# Fitting an antibody to the strands and loops of a ferredoxin

How do you bind a surface where charged groups sit beside greasy ones? A carboxylate gives up its water reluctantly and needs polar partners in exchange, while nonpolar side chains need a cover that fits. That is the problem posed by our target, a ferredoxin from Burkholderiales.

Here is the target sequence: MNPAGHEVEVRPQGWRFDARPGESLLRAAARAGIRLPSSCRNGTCRTCLCRLVAGEVAYLVEWPGVSADEKAQGWILPCVAQALAPVAIEAPQATPLPPKPPPSTLLTGARRA

And here is our starting antibody Fv: VH: QVQLQESGPGLVKPSETLSLTCTVSGFSLSNNNLHWVRQAPGKGLEWLGVIYFNEKTKYNTPFTSRLTISVDTSKNQFSLKLSSVTAADTAVYYCARSGNGMFDHWGQGTLVTVSS VL: EIVLTQSPDFQSVTPKEKVTITCRASQSVNKLLHWYQQKPDQSPKLLIKHAKTLESGIPSRFSGSGSGTDFTLTINSLEAEDAATYYCQQSYGSLRTFGQGTKLEIK

Predicted structure:
Amino acid sequence: MNPAGHEVEVRPQGWRFDARPGESLLRAAARAGIRLPSSCRNGTCRTCLCRLVAGEVAYLVEWPGVSADEKAQGWILPCVAQALAPVAIEAPQATPLPPKPPPSTLLTGARRA
Amino acid sequence: QVQLQESGPGLVKPSETLSLTCTVSGFSLSNNNLHWVRQAPGKGLEWLGVIYFNEKTKYNTPFTSRLTISVDTSKNQFSLKLSSVTAADTAVYYCARSGNGMFDHWGQGTLVTVSS
Amino acid sequence: EIVLTQSPDFQSVTPKEKVTITCRASQSVNKLLHWYQQKPDQSPKLLIKHAKTLESGIPSRFSGSGSGTDFTLTINSLEAEDAATYYCQQSYGSLRTFGQGTKLEIK
């Protein structure tokens, strides 16, 4: 059992997932089936930029691509930010990741993507 | 401007419950994590616990059976109750706000003495 | 529980000297280690955040270094006003902990 994880809430959707120590919010979200916007995944392209509504983060990289003014206004980069406590983020563009098909059997049907 | 201020009785009898309140201003309780830290006379800082913005709590291991931290958002206050006190609980008690892992604002502290 | 052990517990120092205080963690805390100054009858004051970043308004004679388990606070040219007790604190675990403190006094 590892009690060190922190709950992350994605707003406005109300989705919740756990983030582990040393794990980016992006990776934690993906592990829980939630797609956050991303491109470079190293904090330079700013595609993952979102607002920290509540809680505490720290960066996994020395030079995240967010200015001091943006940090003061609550902007964070989930691709390189870890949770230090429970967190709520505003990420209206977050979507569910599609479920993986079963390894031994695929359901067939007339469904559209 | 961010402010935190502790209040409560300065003297508590052994075996009773120590009860303190922290009144805050300049920030919202619904967006912030709030802590209690104490310091026995001549000793170091000891973290007691936290109440998170979602009202869930985490307590330092020695205090899990005796400590309750709660919040009253209508009064801009959060509180500490420590049951079954002894002389070892004599300390200055601080409330503090955390941001990015560190305690960026502290109250002035209030001395609580546990004595017969 | 992550234990932080500071060294030394106490040091008597002369103004203008370089002073070094260490903090050792019982397990890695990455860079999630912070330093505070506490003067008598005052609340602690944040000096260094995330191992090495100076808090706004703190004199440049203060610096921090380290990562993982071994951390250092340095005062490069001590001023008389720096006589205080210094604490490290980690935020890697959900249970916060402090070092036992290092008291600096002026000779």

Every structure and outcome I describe comes from computation, and none from an experiment. Numbering runs sequentially along each chain, with no antibody scheme. I call binder residues heavy or light; all others belong to the target.

At the start, target E56, on a strand, takes hydrogen bonds from heavy N33, heavy S98 and the backbone of heavy G101, plus a salt bridge from light R96. Heavy Y52 rests on A85 and P86, while heavy F53 covers A54, G55 and P86 through A88. Light K31 and light K52 pair with E62, light L32 meets L84, and light Y92 lies against P21.

## Trial 1

We begin with S to N at heavy position 98, G to I at heavy positions 99 and 101, and L to I at light position 32. The thing to know about this set is that it greatly weakens the predicted interaction.

The original residues supply hydrogen bonds to E56 and packing against L84. The variant cannot be placed reliably, so crowding in CDR-H3 is only a guess, and we cannot blame any one substitution. We keep the starting design.

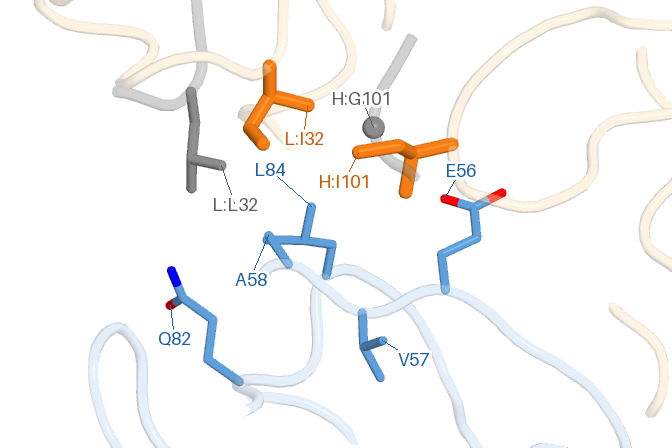
Heavy G101 to I and light L32 to I near target E56, V57 and L84, with old side chains gray, new ones orange and target residues blue. Each close-up shows one of several predicted models, with close polar atoms joined by dashes; the text follows the consensus of the predictions, so the two can differ.

## Trial 2

With N to G at heavy position 100, the modelled association seems to hold. The asparagine only grazes E56, V57 and L84, and glycine offers E56 a backbone hydrogen bond. The side chain looks dispensable here, but the running best stays.

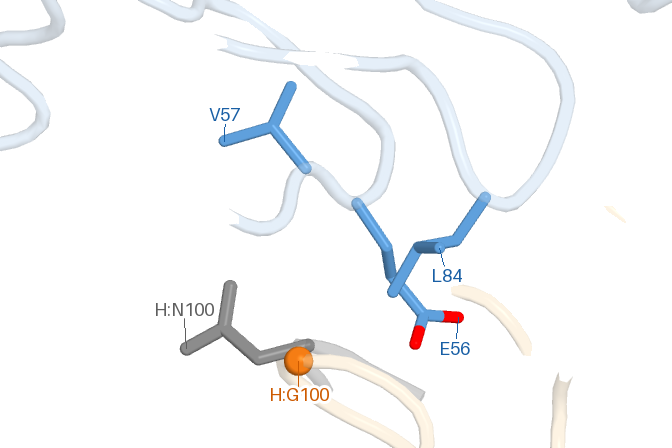
Heavy N100 to G, beside target E56, V57 and L84.

## Trial 3

Next is N to D at heavy position 100; relative to the running best, predicted binding is about unchanged. Aspartate forms a salt bridge with K71, on a target helix. Perhaps the cost of stripping water from the charges offsets their attraction. We leave it behind.

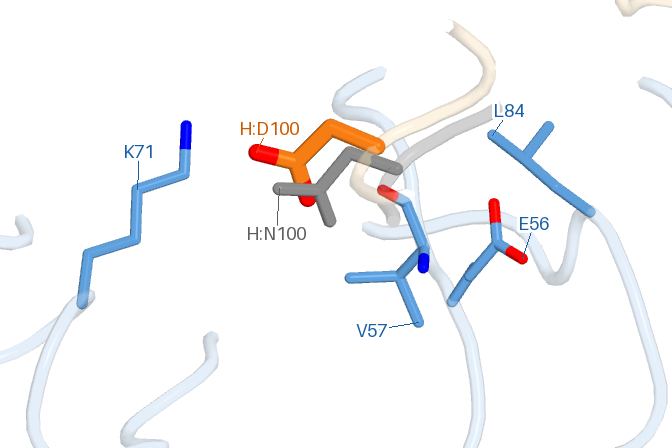
Heavy N100 to D, with target E56, V57, K71 and L84.

## Trial 4

Carrying G to V at heavy position 99, the binder is predicted to bind better than the running best. Both residues merely brush E56, so the contacts do not explain the gain. Valine may restrict CDR-H3 to a useful shape. We carry it forward.

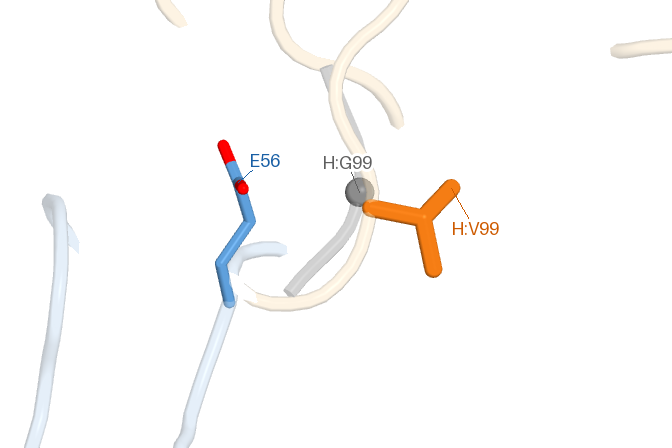
Heavy G99 to V, near target E56.

## Trial 5

As long as G to Y at heavy position 101 is included, the binder is expected to fall far short of the running best. Glycine brings its backbone close enough to bond with E56, whereas the tyrosine variant finds no convincing placement. I suspect there is no room for a ring. Glycine stays.

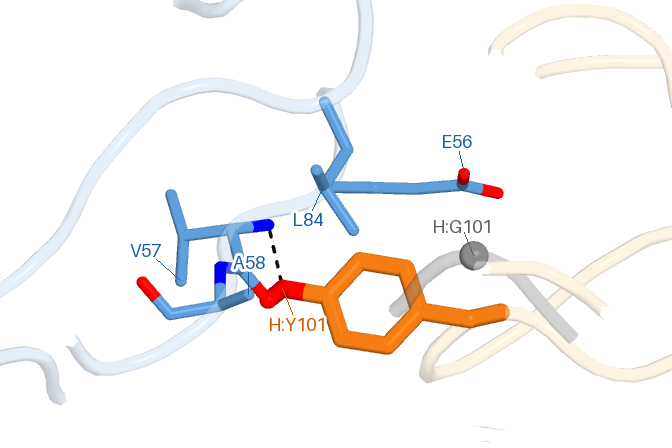
Heavy G101 to Y, with target E56, V57, A58 and L84.

## Trial 6

After N to Q at light position 30, the computed affinity is higher. This CDR-L1 asparagine has no lasting partner on the target. Glutamine, one methylene longer, hydrogen bonds to Q82, so reach is a plausible explanation. Elsewhere, heavy N100 gains a bond to the V57 backbone and light L32 loses its packing against L84. This becomes the running best.

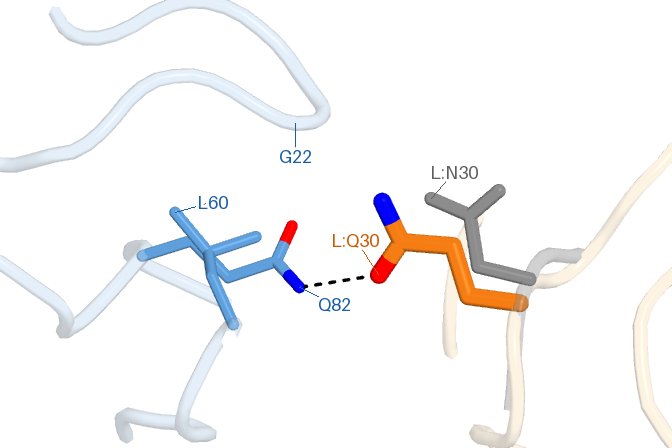
Light N30 to Q, among target G22, L60 and Q82.

## Trial 7

Now take Y to A at heavy position 52, V to D at heavy position 99, Q to N at light position 30 and K to N at light position 31. What matters about this combination is that it sharply weakens the modelled interaction.

Heavy A52 keeps P86 but loses A85, and heavy D99 puts a negative charge near E56. The light substitutions give up the Q82 hydrogen bond and a salt bridge to E62. Heavy N100 also releases V57, although heavy K58 picks up the G5 backbone. We cannot separate these effects, and we keep none of the substitutions.

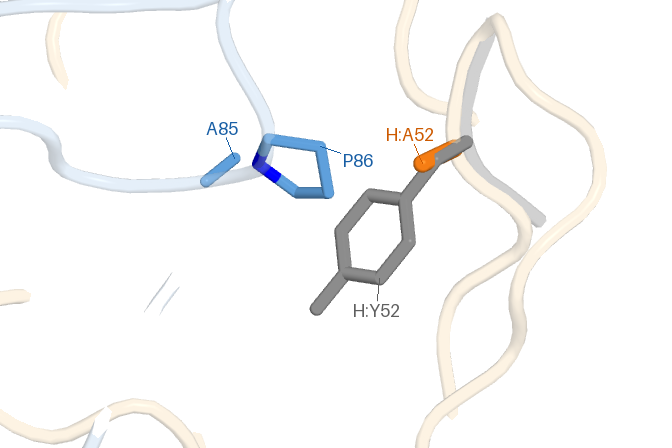
Heavy Y52 to A, beside target A85 and P86.

## Trial 8

With F to N at heavy position 53, N to S at heavy position 100, G to S at heavy position 101 and S to M at light position 91, the predicted association seems to deteriorate badly.

Beforehand, heavy F53 covers its nonpolar patch, heavy N100 and G101 bond to E56 through their backbones, and light S91 skims L84. Afterwards we have no trustworthy arrangement to inspect, so the cause stays open. The running best stands.

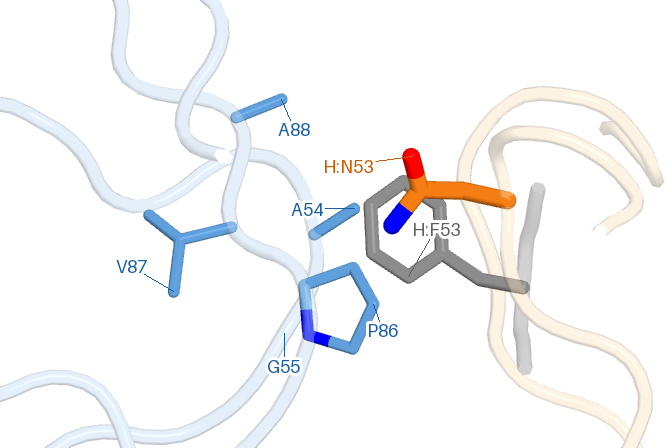
Heavy F53 to N, with target A54, G55, P86, V87 and A88.

## Trial 9

We turn to N to K at heavy position 31; computed binding persists much as before. This CDR-H1 residue remains at the fringe of V53 and A54, now brushing G55 too. Light L32 regains L84 without evident benefit. We keep asparagine.

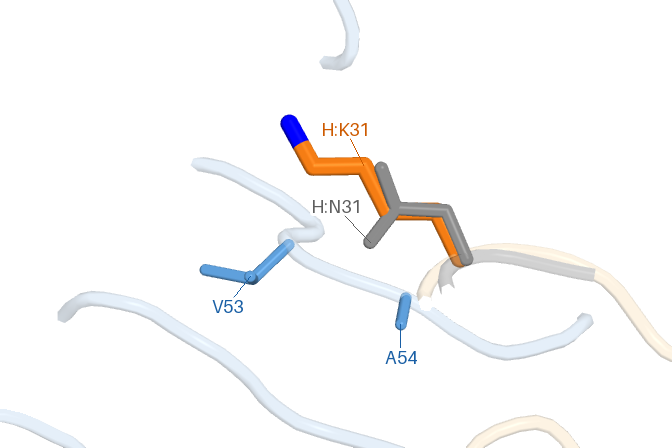
Heavy N31 to K, near target V53 and A54.

## Trial 10

Carrying N to S at heavy position 33, the binder is predicted to bind worse than the running best. Serine still bonds to E56, through both side chain and backbone. The losses lie elsewhere: heavy K56 drops a salt bridge to E7, and heavy N100 and light R96 lose their bonds to the backbones of V57 and L84, respectively. The shorter side chain may shift how this design sits. We set it aside.

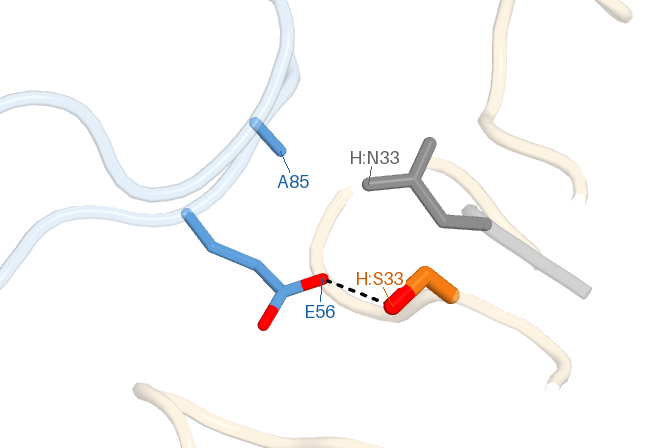
Heavy N33 to S, with target E56 and A85.

## Trial 11

With F to N at heavy position 53 as the only substitution, the binder is expected to trail the running best by a wide margin. Phenylalanine spans A54, G55 and P86 through A88, and without it no dependable binding geometry emerges. A small polar amide probably cannot replace that broad nonpolar face. We retain the ring.

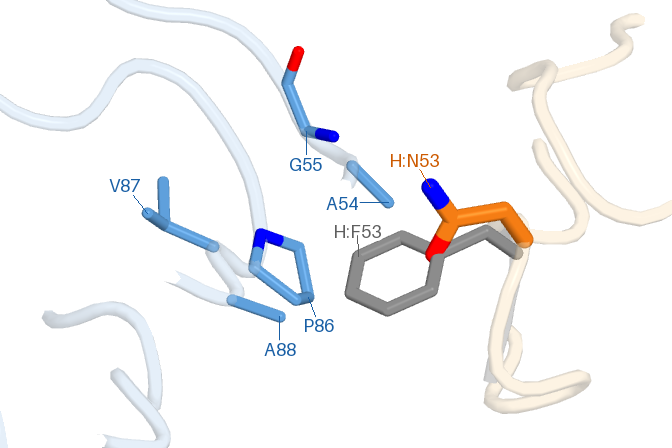
Heavy F53 to N, laid onto the earlier design's pose beside target A54, G55, P86, V87 and A88.

## Trial 12

After N to Y at heavy position 31, the predicted affinity is about the same. Tyrosine settles against V53, which asparagine hardly reaches, but packing at this edge apparently adds little. The running best is unchanged.

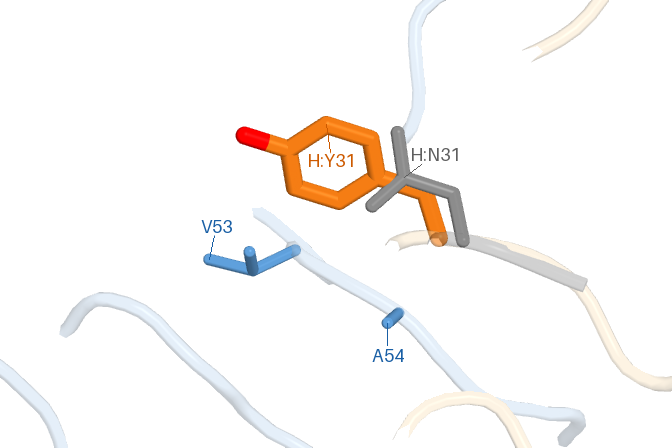
Heavy N31 to Y, beside target V53 and A54.

## Trial 13

Here the heavy chain takes N to K at position 31, N to S at position 33, F to Y at position 53 and N to E at position 100. The thing to know about this group is that it strengthens the predicted interaction.

Heavy K31 lies against A54 and bonds backbone to backbone with G55. Heavy Y53 covers A54, G55 and P86, and heavy E100 keeps the backbone bond to E56 while pairing with K71. Heavy S33 hardly engages E56, but that glutamate gains a bond from the heavy V99 backbone and recovers its salt bridge with light R96. Heavy N54 also meets P86.

In exchange, the salt bridges from heavy K56 to E7 and light K31 to E62 disappear, as do the bonds to the V57 and L84 backbones. Notice that heavy K31 alone is neutral and heavy S33 alone is harmful. The credit belongs to the group, which we carry forward whole.

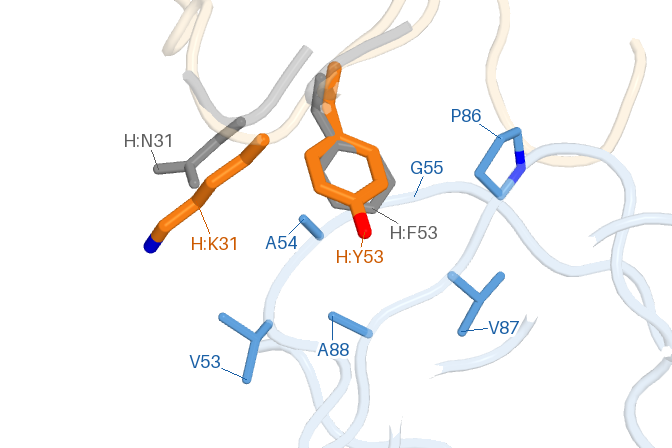
Heavy F53 to Y and heavy N31 to K, with target V53 through G55 and P86 through A88.

## Trial 14

With K to R at light position 52, the computed association seems to hold. Either cation forms the salt bridge to E62, suggesting that both shapes fit this spot in CDR-L2. Heavy K31 also comes near the like-charged R51. We stay with lysine.

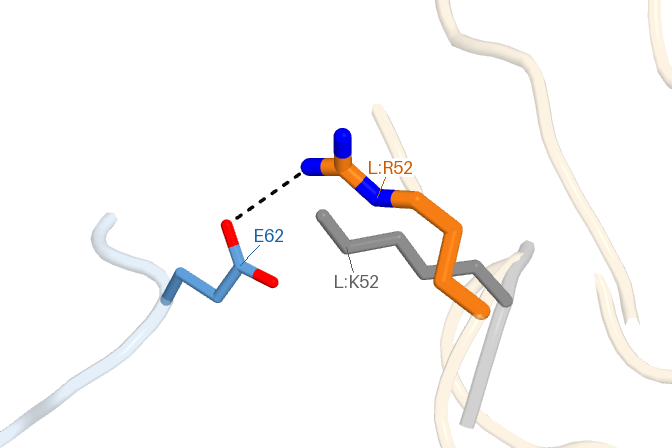
Light K52 to R, beside target E62.

## Trial 15

Consider Y to V at heavy position 53; relative to the running best, modelled binding deteriorates. Valine holds A54 but loses G55 and P86, while heavy K31 leaves A54 and approaches the positive R51. Being nonpolar is apparently insufficient without the breadth of a ring. Tyrosine stays.

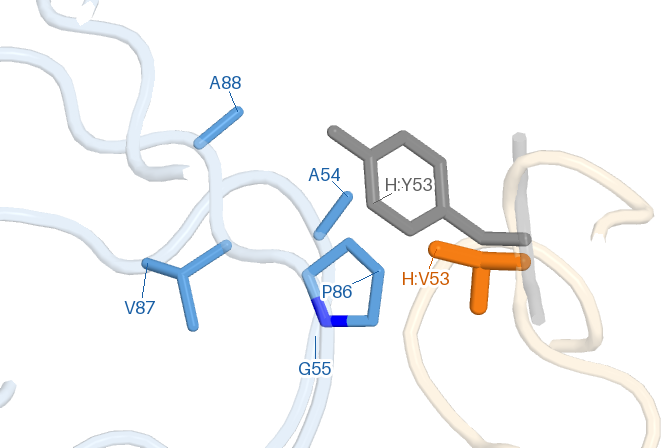
Heavy Y53 to V, with target A54, G55, P86, V87 and A88.

## Trial 16

Carrying G to N at heavy position 101, the binder is predicted to bind far worse than the running best. Asparagine touches L84, but heavy positions 99 and 101 both lose their backbone bonds to E56, and heavy K31 lets go of A54 and G55. New contacts with G55, V87 and E7 do not compensate. As with tyrosine, a side chain here probably displaces the loop, so we keep glycine.

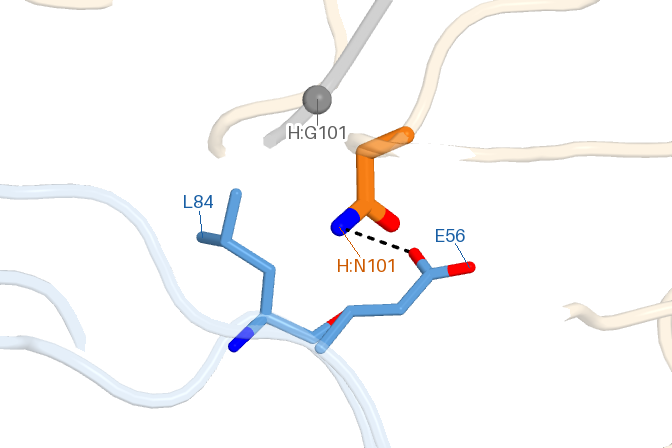
Heavy G101 to N, near target E56 and L84.

## Trial 17

As long as K to I at heavy position 58 is the only change, the binder is expected to track the running best closely. A hydrogen bond to the P3 backbone gives way to packing against that proline. Light S94 takes over the bond and light L95 meets N2, which looks like an even trade. We retain lysine.

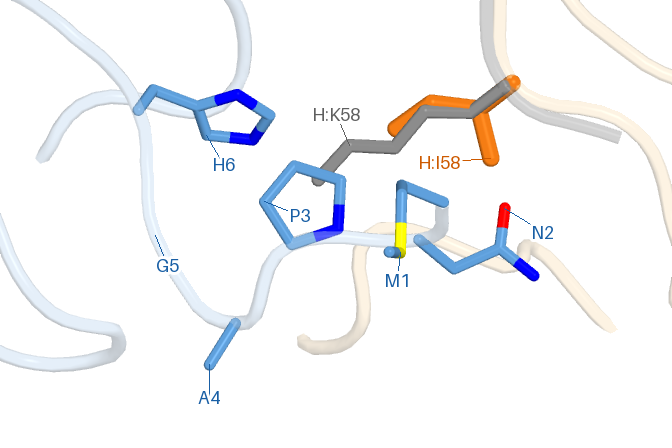
Heavy K58 to I, beside target M1 through H6.

## What this target wants

The overall best is the design from trial 13, predicted to bind far better than the start. It carries heavy K31, S33, Y53, V99 and E100, together with light Q30.

Here is its sequence: VH: QVQLQESGPGLVKPSETLSLTCTVSGFSLSKNSLHWVRQAPGKGLEWLGVIYYNEKTKYNTPFTSRLTISVDTSKNQFSLKLSSVTAADTAVYYCARSVEGMFDHWGQGTLVTVSS VL: EIVLTQSPDFQSVTPKEKVTITCRASQSVQKLLHWYQQKPDQSPKLLIKHAKTLESGIPSRFSGSGSGTDFTLTINSLEAEDAATYYCQQSYGSLRTFGQGTKLEIK

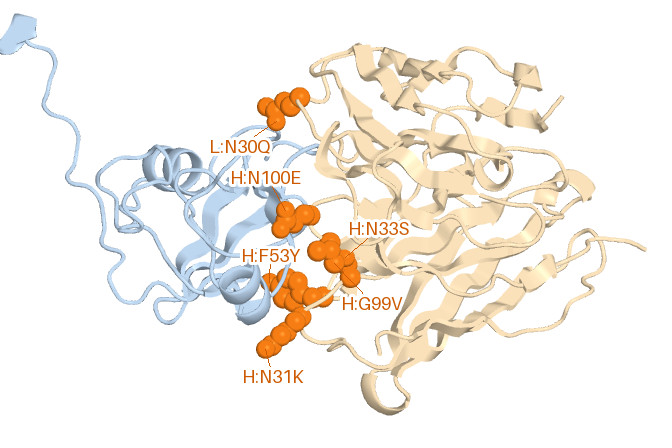
The whole final complex, with the target pale blue, the binder pale orange and side chains that differ from the start as orange spheres.

The predictions favor surrounding target E56 with polar partners: heavy S98, the backbone of heavy positions 99 through 101, and light R96. Within that heavy loop, they prefer valine to glycine at 99 and call for glycine at 101. They also favor an aromatic ring at heavy 53 over A54, G55 and P86, with heavy Y52 alongside.

On the light chain, they favor glutamine at 30 to reach Q82, and accept lysine or arginine at 52 opposite E62. Heavy positions 31, 58 and 100 tolerate the single substitutions we have seen, but an added contact there brings no clear predicted gain by itself.

So the predictions advise against adding a side chain at heavy 101, trading the ring at heavy 53 for something small, or shortening heavy 33 to serine without its accompanying substitutions.